Designing a minibinder for a Lactobacillus LytTR domain

The target's only tryptophan sits on a strand at the binding site, among leucines and acidic residues. The target is a LytTR family DNA-binding domain-containing protein from Lactobacillus, possibly one domain of it, and the binder has 92 residues. All structures and binding effects here are computed, and none comes from experiment.

Target sequence: MIPVKYQDIYSLEVASRETNIYTENQQFSYHDRLSNMKANLPNYFIEASRSAIFNFNYIDHLELLDNWLIDVVLTNNYRIQISRRNIRNLKERLGI

Starting binder: QLRAKVEVVEEDGTVREISPDELAELLKRLAEKRGYFLIQLSVRPNAWAVMLELYELVKSIFPDSKFRLRLFRDRKTGGRVKIEISVEEARQ

Every substitution is in the binder, and target residues are marked as such. Each mutant is built from and compared with the working design, the best so far, which stays unless a replacement is stated.

1. What does Y36F/Y55R/S65G/R73P do? Helix residue Y55 packs against target L64, D66 and W68, loop residue R73 meets target F56 and L94, S65 grazes target D66, and Y36 has no steady contact. Prediction: The modelled interface deteriorates. R55 forms a salt bridge with target D66 but leaves W68, and P73 keeps only target L94. The new charge pair may not repay the lost packing.

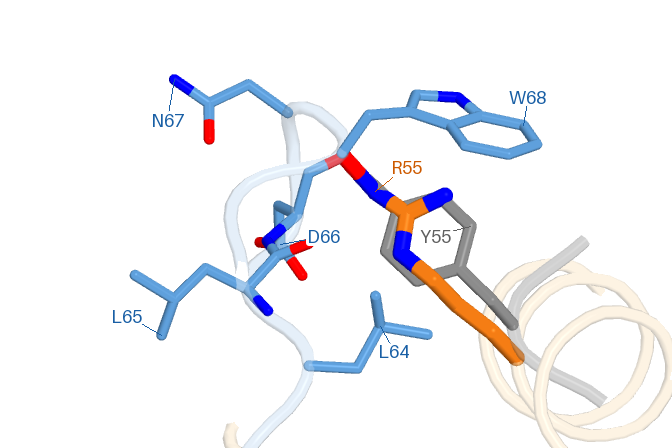
Y55R beside target L64, D66 and W68, with the old side chain gray, the new one orange and target residues blue. Throughout, dashed lines are the polar contacts of just the one model drawn; the text counts only contacts that most of the models share.

2. How does E56V/K66H/F67R/R73M fare? Strand residue F67 packs on target D66 and hydrogen-bonds to it through its backbone. E56 brushes target W68, K66 brushes target D66, and R73 lies against target F56 and L94. Prediction: The effect is strongly negative. V56 packs on target W68 and M73 on target L94 and I96, while R67 trades its predecessor's contacts for a salt bridge. Binder L69 and L71 lose their packing, suggesting a less snug strand.

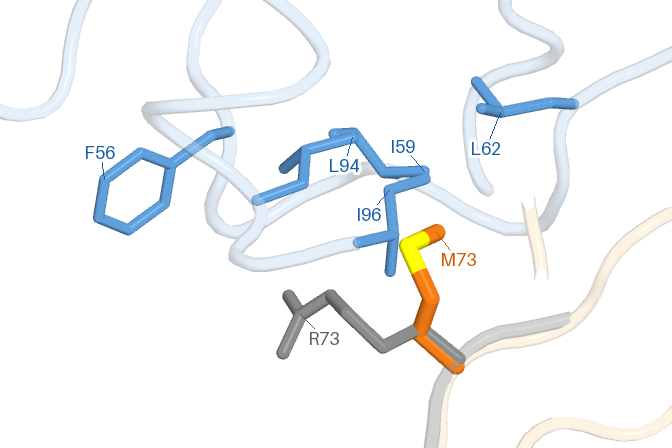
R73M near target F56, L94 and I96.

3. What follows from W48Y/F67N/R73N? Helix residue W48 nestles among target I70, I87, K91 and I96, while F67 meets target D66 and R73 meets target F56 and L94. Prediction: The modelled interface deteriorates sharply, and the binder cannot be placed reliably. A smaller, more polar ring may suit that greasy patch poorly, though either asparagine could also be responsible.

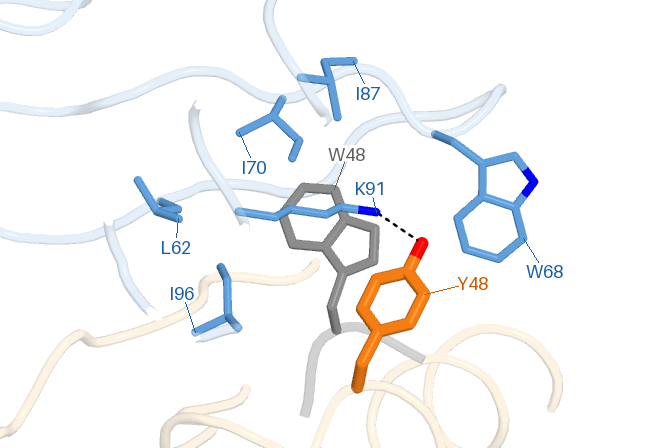
W48Y with target I70, I87, K91 and I96.

4. What about F67Y/L69I/F72Y, all on one strand? F67 rests on target D66 and F72 on target H61, while L69 both packs on target L64 and pairs backbones with it. Prediction: The effect is negative. Y72 still meets target H61, but Y67 hardly reaches target D66, and I69 keeps only its backbone bond. Isoleucine branches closer to the backbone than leucine, which may spoil the fit.

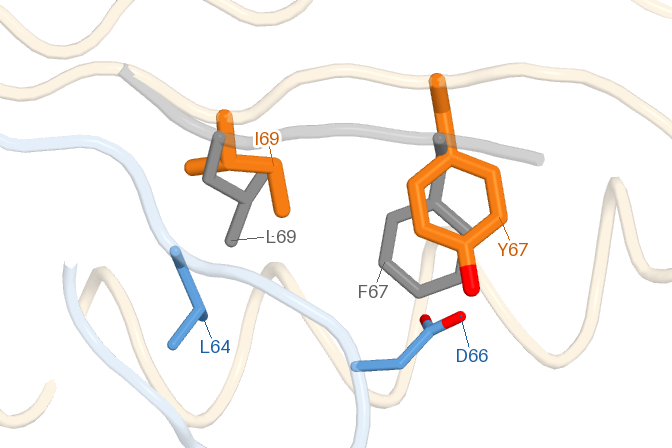
L69I and F67Y opposite target L64 and D66.

5. What comes of Y55H/F72W/V81R? Y55 covers target L64, D66 and W68 and hydrogen-bonds to the D66 backbone. F72 lies on target H61, and V81, on another strand, skims target I96. Prediction: The modelled interface improves, and this becomes the working design. H55 keeps those contacts and adds a bond to the target L65 backbone, while W72 stays on target H61. R81 packs on target I96 and bonds to the L94 backbone. The added hydrogen bonds plausibly help, though no substitution is isolated.

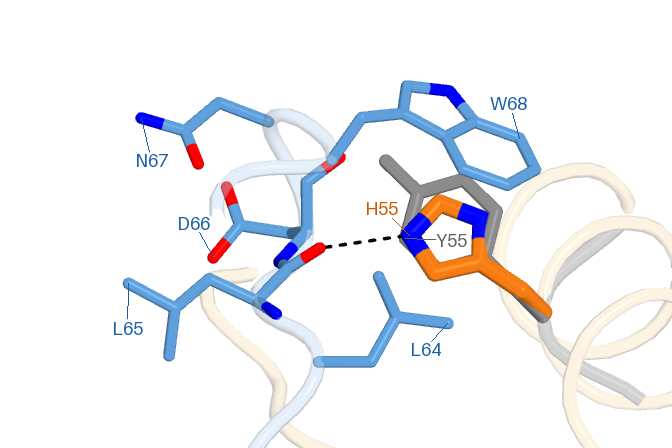
Y55H among target L64, L65, D66 and W68.

6. How does R70K/L71Y compare? R70 packs on target H61 and E63 and forms a salt bridge with the latter. L71 pairs backbones with target L62 and touches target I96. Prediction: The predicted effect is negative. Y71 adds packing on target L62, but K70 loses the salt bridge, and binder R73 loses bonds to target F56 and D60. Lysine's shorter reach may matter, or the bulky tyrosine may displace the nearby loop.

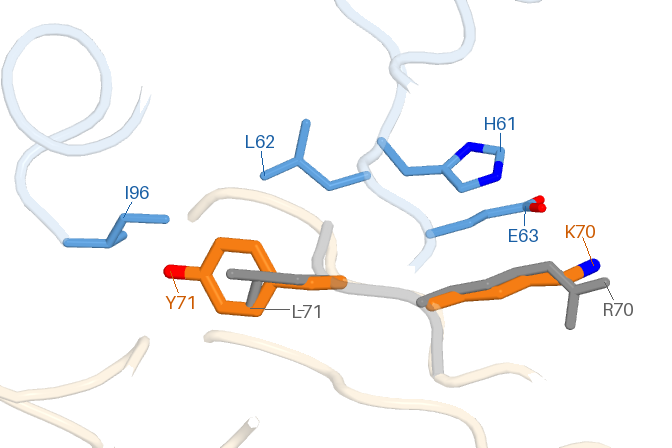
R70K and L71Y facing target H61, L62, E63 and I96.

7. What happens with G35N/R73L, both in loops? G35 has no steady contact. R73 now packs on target F56 and I59 and hydrogen-bonds to the backbones of target F56 and D60. Prediction: The effect is positive, and both substitutions are carried forward. N35 makes no steady contact either, L73 keeps only target I59, and binder R81 loses its bond to target L94. The contacts do not explain the gain.

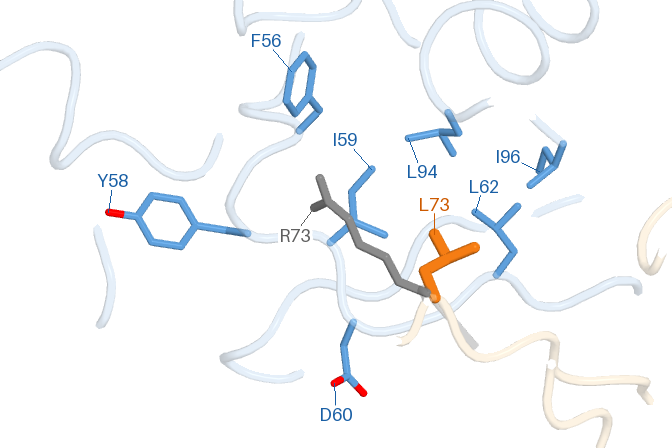
R73L near target F56, I59 and D60.

8. What does L69P/L71I/L73I bring? L69 and L71 pair backbones with target L64 and L62, and L73 leans on target I59. Prediction: The modelled interface deteriorates severely, leaving no trustworthy arrangement of the two chains. Proline lacks a backbone NH and fits poorly within a strand, so disrupted pairing is a likely cause, although the isoleucines may contribute.

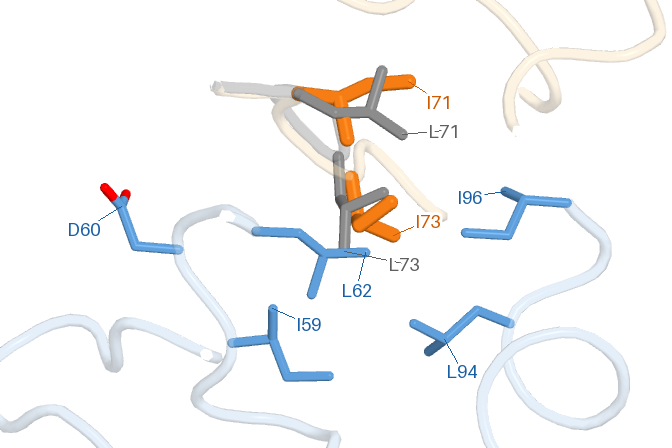
L73I and L71I with target I59, D60 and L62.

9. Where does A4E/E56D/I61T/L73P lead? A4 and I61 have no steady contact, helix residue E56 packs on target W68, and L73 rests on target I59. Prediction: The modelled interface improves, making this the working design. D56 only grazes target W68, and P73 packs on target L94. Binder W48 regains target I87, and R81 bonds to the backbones of target L94 and G95. Proline may steady the loop, but it also appeared in mutant 1, which fared worse, so it guarantees nothing.

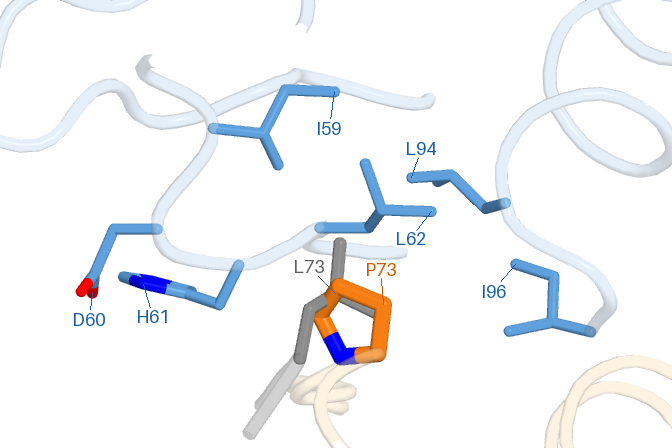
L73P near target I59 and L94.

10. What is the effect of F67Y/P73Q? F67 packs on target D66 and hydrogen-bonds to it through its backbone, while P73 sits against target L94. Prediction: It is strongly negative. Y67 preserves those contacts, whereas Q73 makes only glancing contact with target D60 and L94. Lost packing in the loop is a plausible cause, but tyrosine at 67 also accompanied the decline in mutant 4.

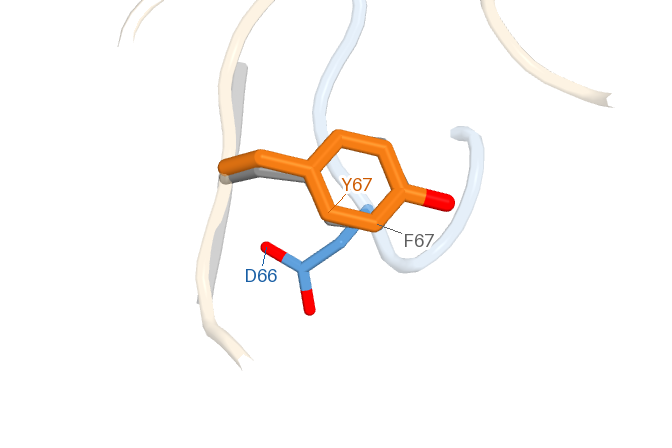
F67Y beside target D66.

11. How does P45G/L69Y/L71K turn out? Loop residue P45 brushes target G95 and I96, and L69 and L71 pair with target L64 and L62. Prediction: The modelled interface deteriorates greatly, with no dependable placement of the binder. A large ring and a charge may be hard to accommodate along this hydrophobic seam, and glycine could loosen the loop before W48.

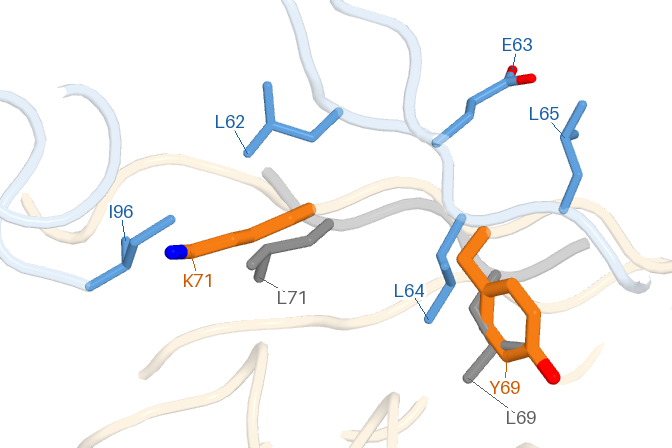
L69Y and L71K, overlaid on the working design's pose, with target L62, L64 and I96.

12. What changes with W48F/M51F, both on the helix? W48 now contacts target L62, I70, I87, K91 and I96, and M51 packs on target L64. Prediction: The predicted effect is negative. F48 keeps the same partners and F51 adds target L62 and E63, but binder F67 and R81 each lose a hydrogen bond. The smaller ring at 48 may fill its space less well, or the rigid one at 51 may shift the binder.

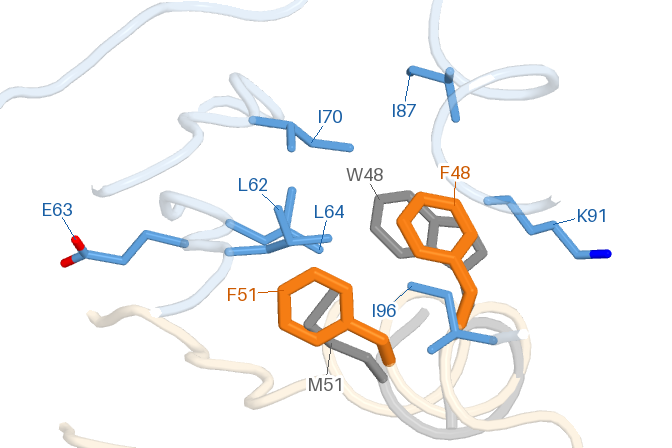
W48F and M51F against target L62, L64, I70, I87, K91 and I96.

13. What results from L52Y/R68E? Helix residue L52 lightly touches target L64 and W68. Strand residue R68 packs on target L65 and forms a salt bridge with target E63, though it lies near the positive target R79. Prediction: The modelled interface deteriorates markedly. Y52 packs on target L64 and W68, but E68 puts a negative charge beside target E63, and binder R81 loses its hydrogen bonds. Turning attraction into repulsion probably outweighs the extra packing.

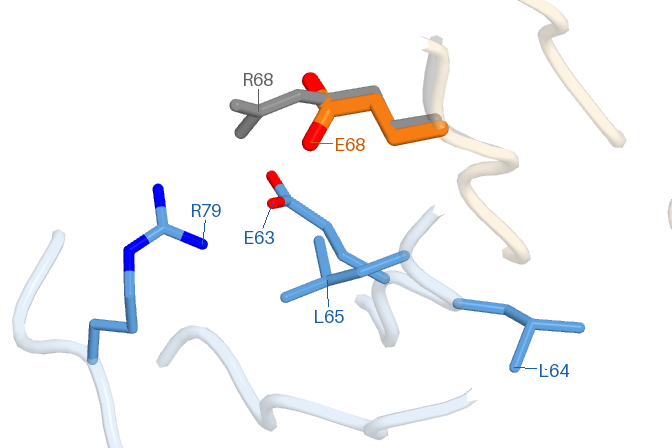
R68E with target E63, L65 and R79.

14. How does S65W/L71A/W72Y/R81Y perform? S65 grazes target D66, L71 pairs with target L62, and W72 lies on target H61. R81 bonds to the backbones of target L94 and G95 and packs on I96. Prediction: The effect is large and negative. The first three positions keep their contacts, but Y81 merely skims target G95 and I96. Binder W48 and P73 also lose packing. Tyrosine probably cannot replace arginine's several hydrogen-bond donors, and alanine may leave a gap.

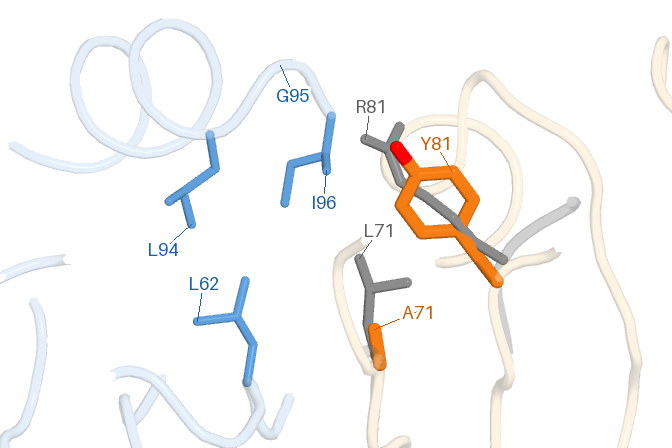
R81Y and L71A near target L62, L94, G95 and I96.

15. What do we get from A47E/M51Q? On the helix, A47 just reaches target I96 and M51 packs on target L64. Prediction: The modelled interface deteriorates steeply. E47 has no steady contact, Q51 scarcely meets target L64, and binder W48 loses target L62, I70 and I87. Polar neighbours seem to draw the tryptophan away from its hydrophobic patch.

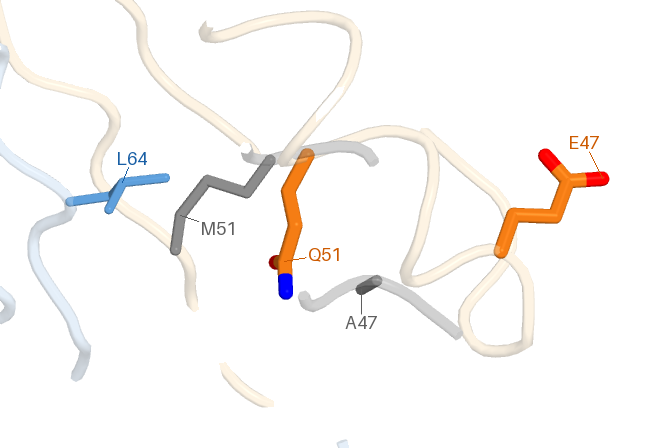
M51Q and A47E, shown with target L64.

16. What does L52R/K66E do? L52 brushes target L64 and W68, and strand residue K66 brushes target D66. Prediction: The predicted effect is negative. R52 packs on target W68, E66 stays in slight contact with target D66, and binder F67 loses a bond to that aspartate. Bringing two acids together may be unfavourable, but the contacts give only weak evidence.

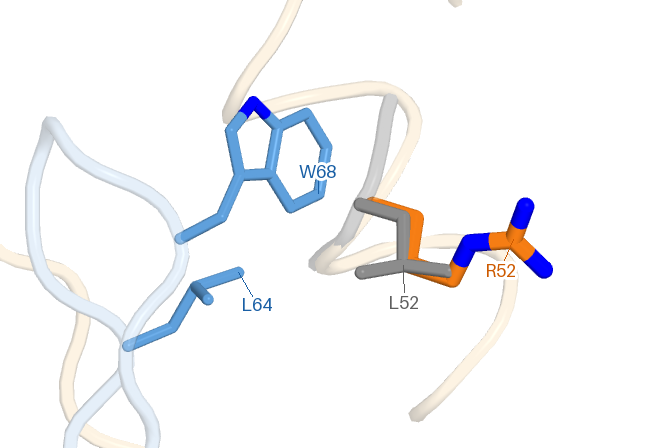
L52R beside target L64 and W68.

17. How does A49E/H55R/W72F/R81P fare? A49 has no steady contact, and W72 rests on target H61. H55 packs on target L64, D66 and W68 and bonds to the L65 backbone, while R81 holds target L94, G95 and I96. Prediction: The modelled interface deteriorates heavily. E49 only grazes target K91, and F72 stays on target H61. R55 loses target D66 and the L65 bond, and P81 has no steady contact. Losing both sets of hydrogen bonds probably hurts, and proline may also distort its strand.

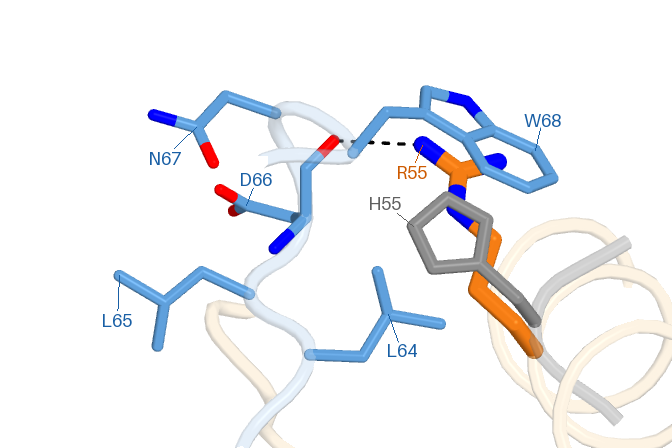
H55R among target L64, L65, D66 and W68.

The best design is mutant 9, which carries A4E/G35N/Y55H/E56D/I61T/F72W/R73P/V81R relative to the start. Its modelled interface is greatly improved and is predicted with confidence.

Final binder: QLREKVEVVEEDGTVREISPDELAELLKRLAEKRNYFLIQLSVRPNAWAVMLELHDLVKSTFPDSKFRLRLWPDRKTGGRRKIEISVEEARQ

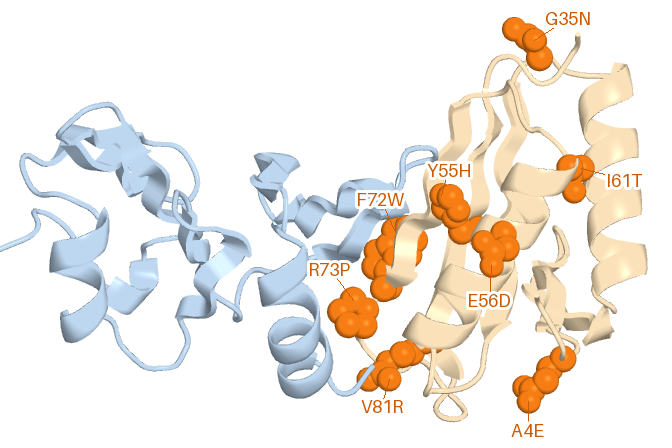
The final complex, with the target pale blue, the binder pale orange and side chains that differ from the start as orange spheres.

The predictions favor a binder that pairs a strand with the target's through the backbones of F67, L69 and L71. Every mutant altering one of these fares worse, though always alongside other substitutions. On that strand, arginines at 68 and 70 complement target E63, and an aromatic ring at 72 covers target H61.

On the helix, the predictions favor tryptophan at 48 against target L62, I70, I87, K91 and I96, and flexible, nonpolar methionine at 51 against target L64. Histidine at 55 supplies both packing by target W68 and a bond to the L65 backbone. Arginine at 81 reaches the backbones of target L94 and G95. Proline at 73 packs on target L94, though its benefit may depend on the other substitutions.

The modelled outcomes argue against proline in the pairing strand, an acid facing target E63, polar residues at 47 and 51, and giving up packing for a salt bridge with target D66.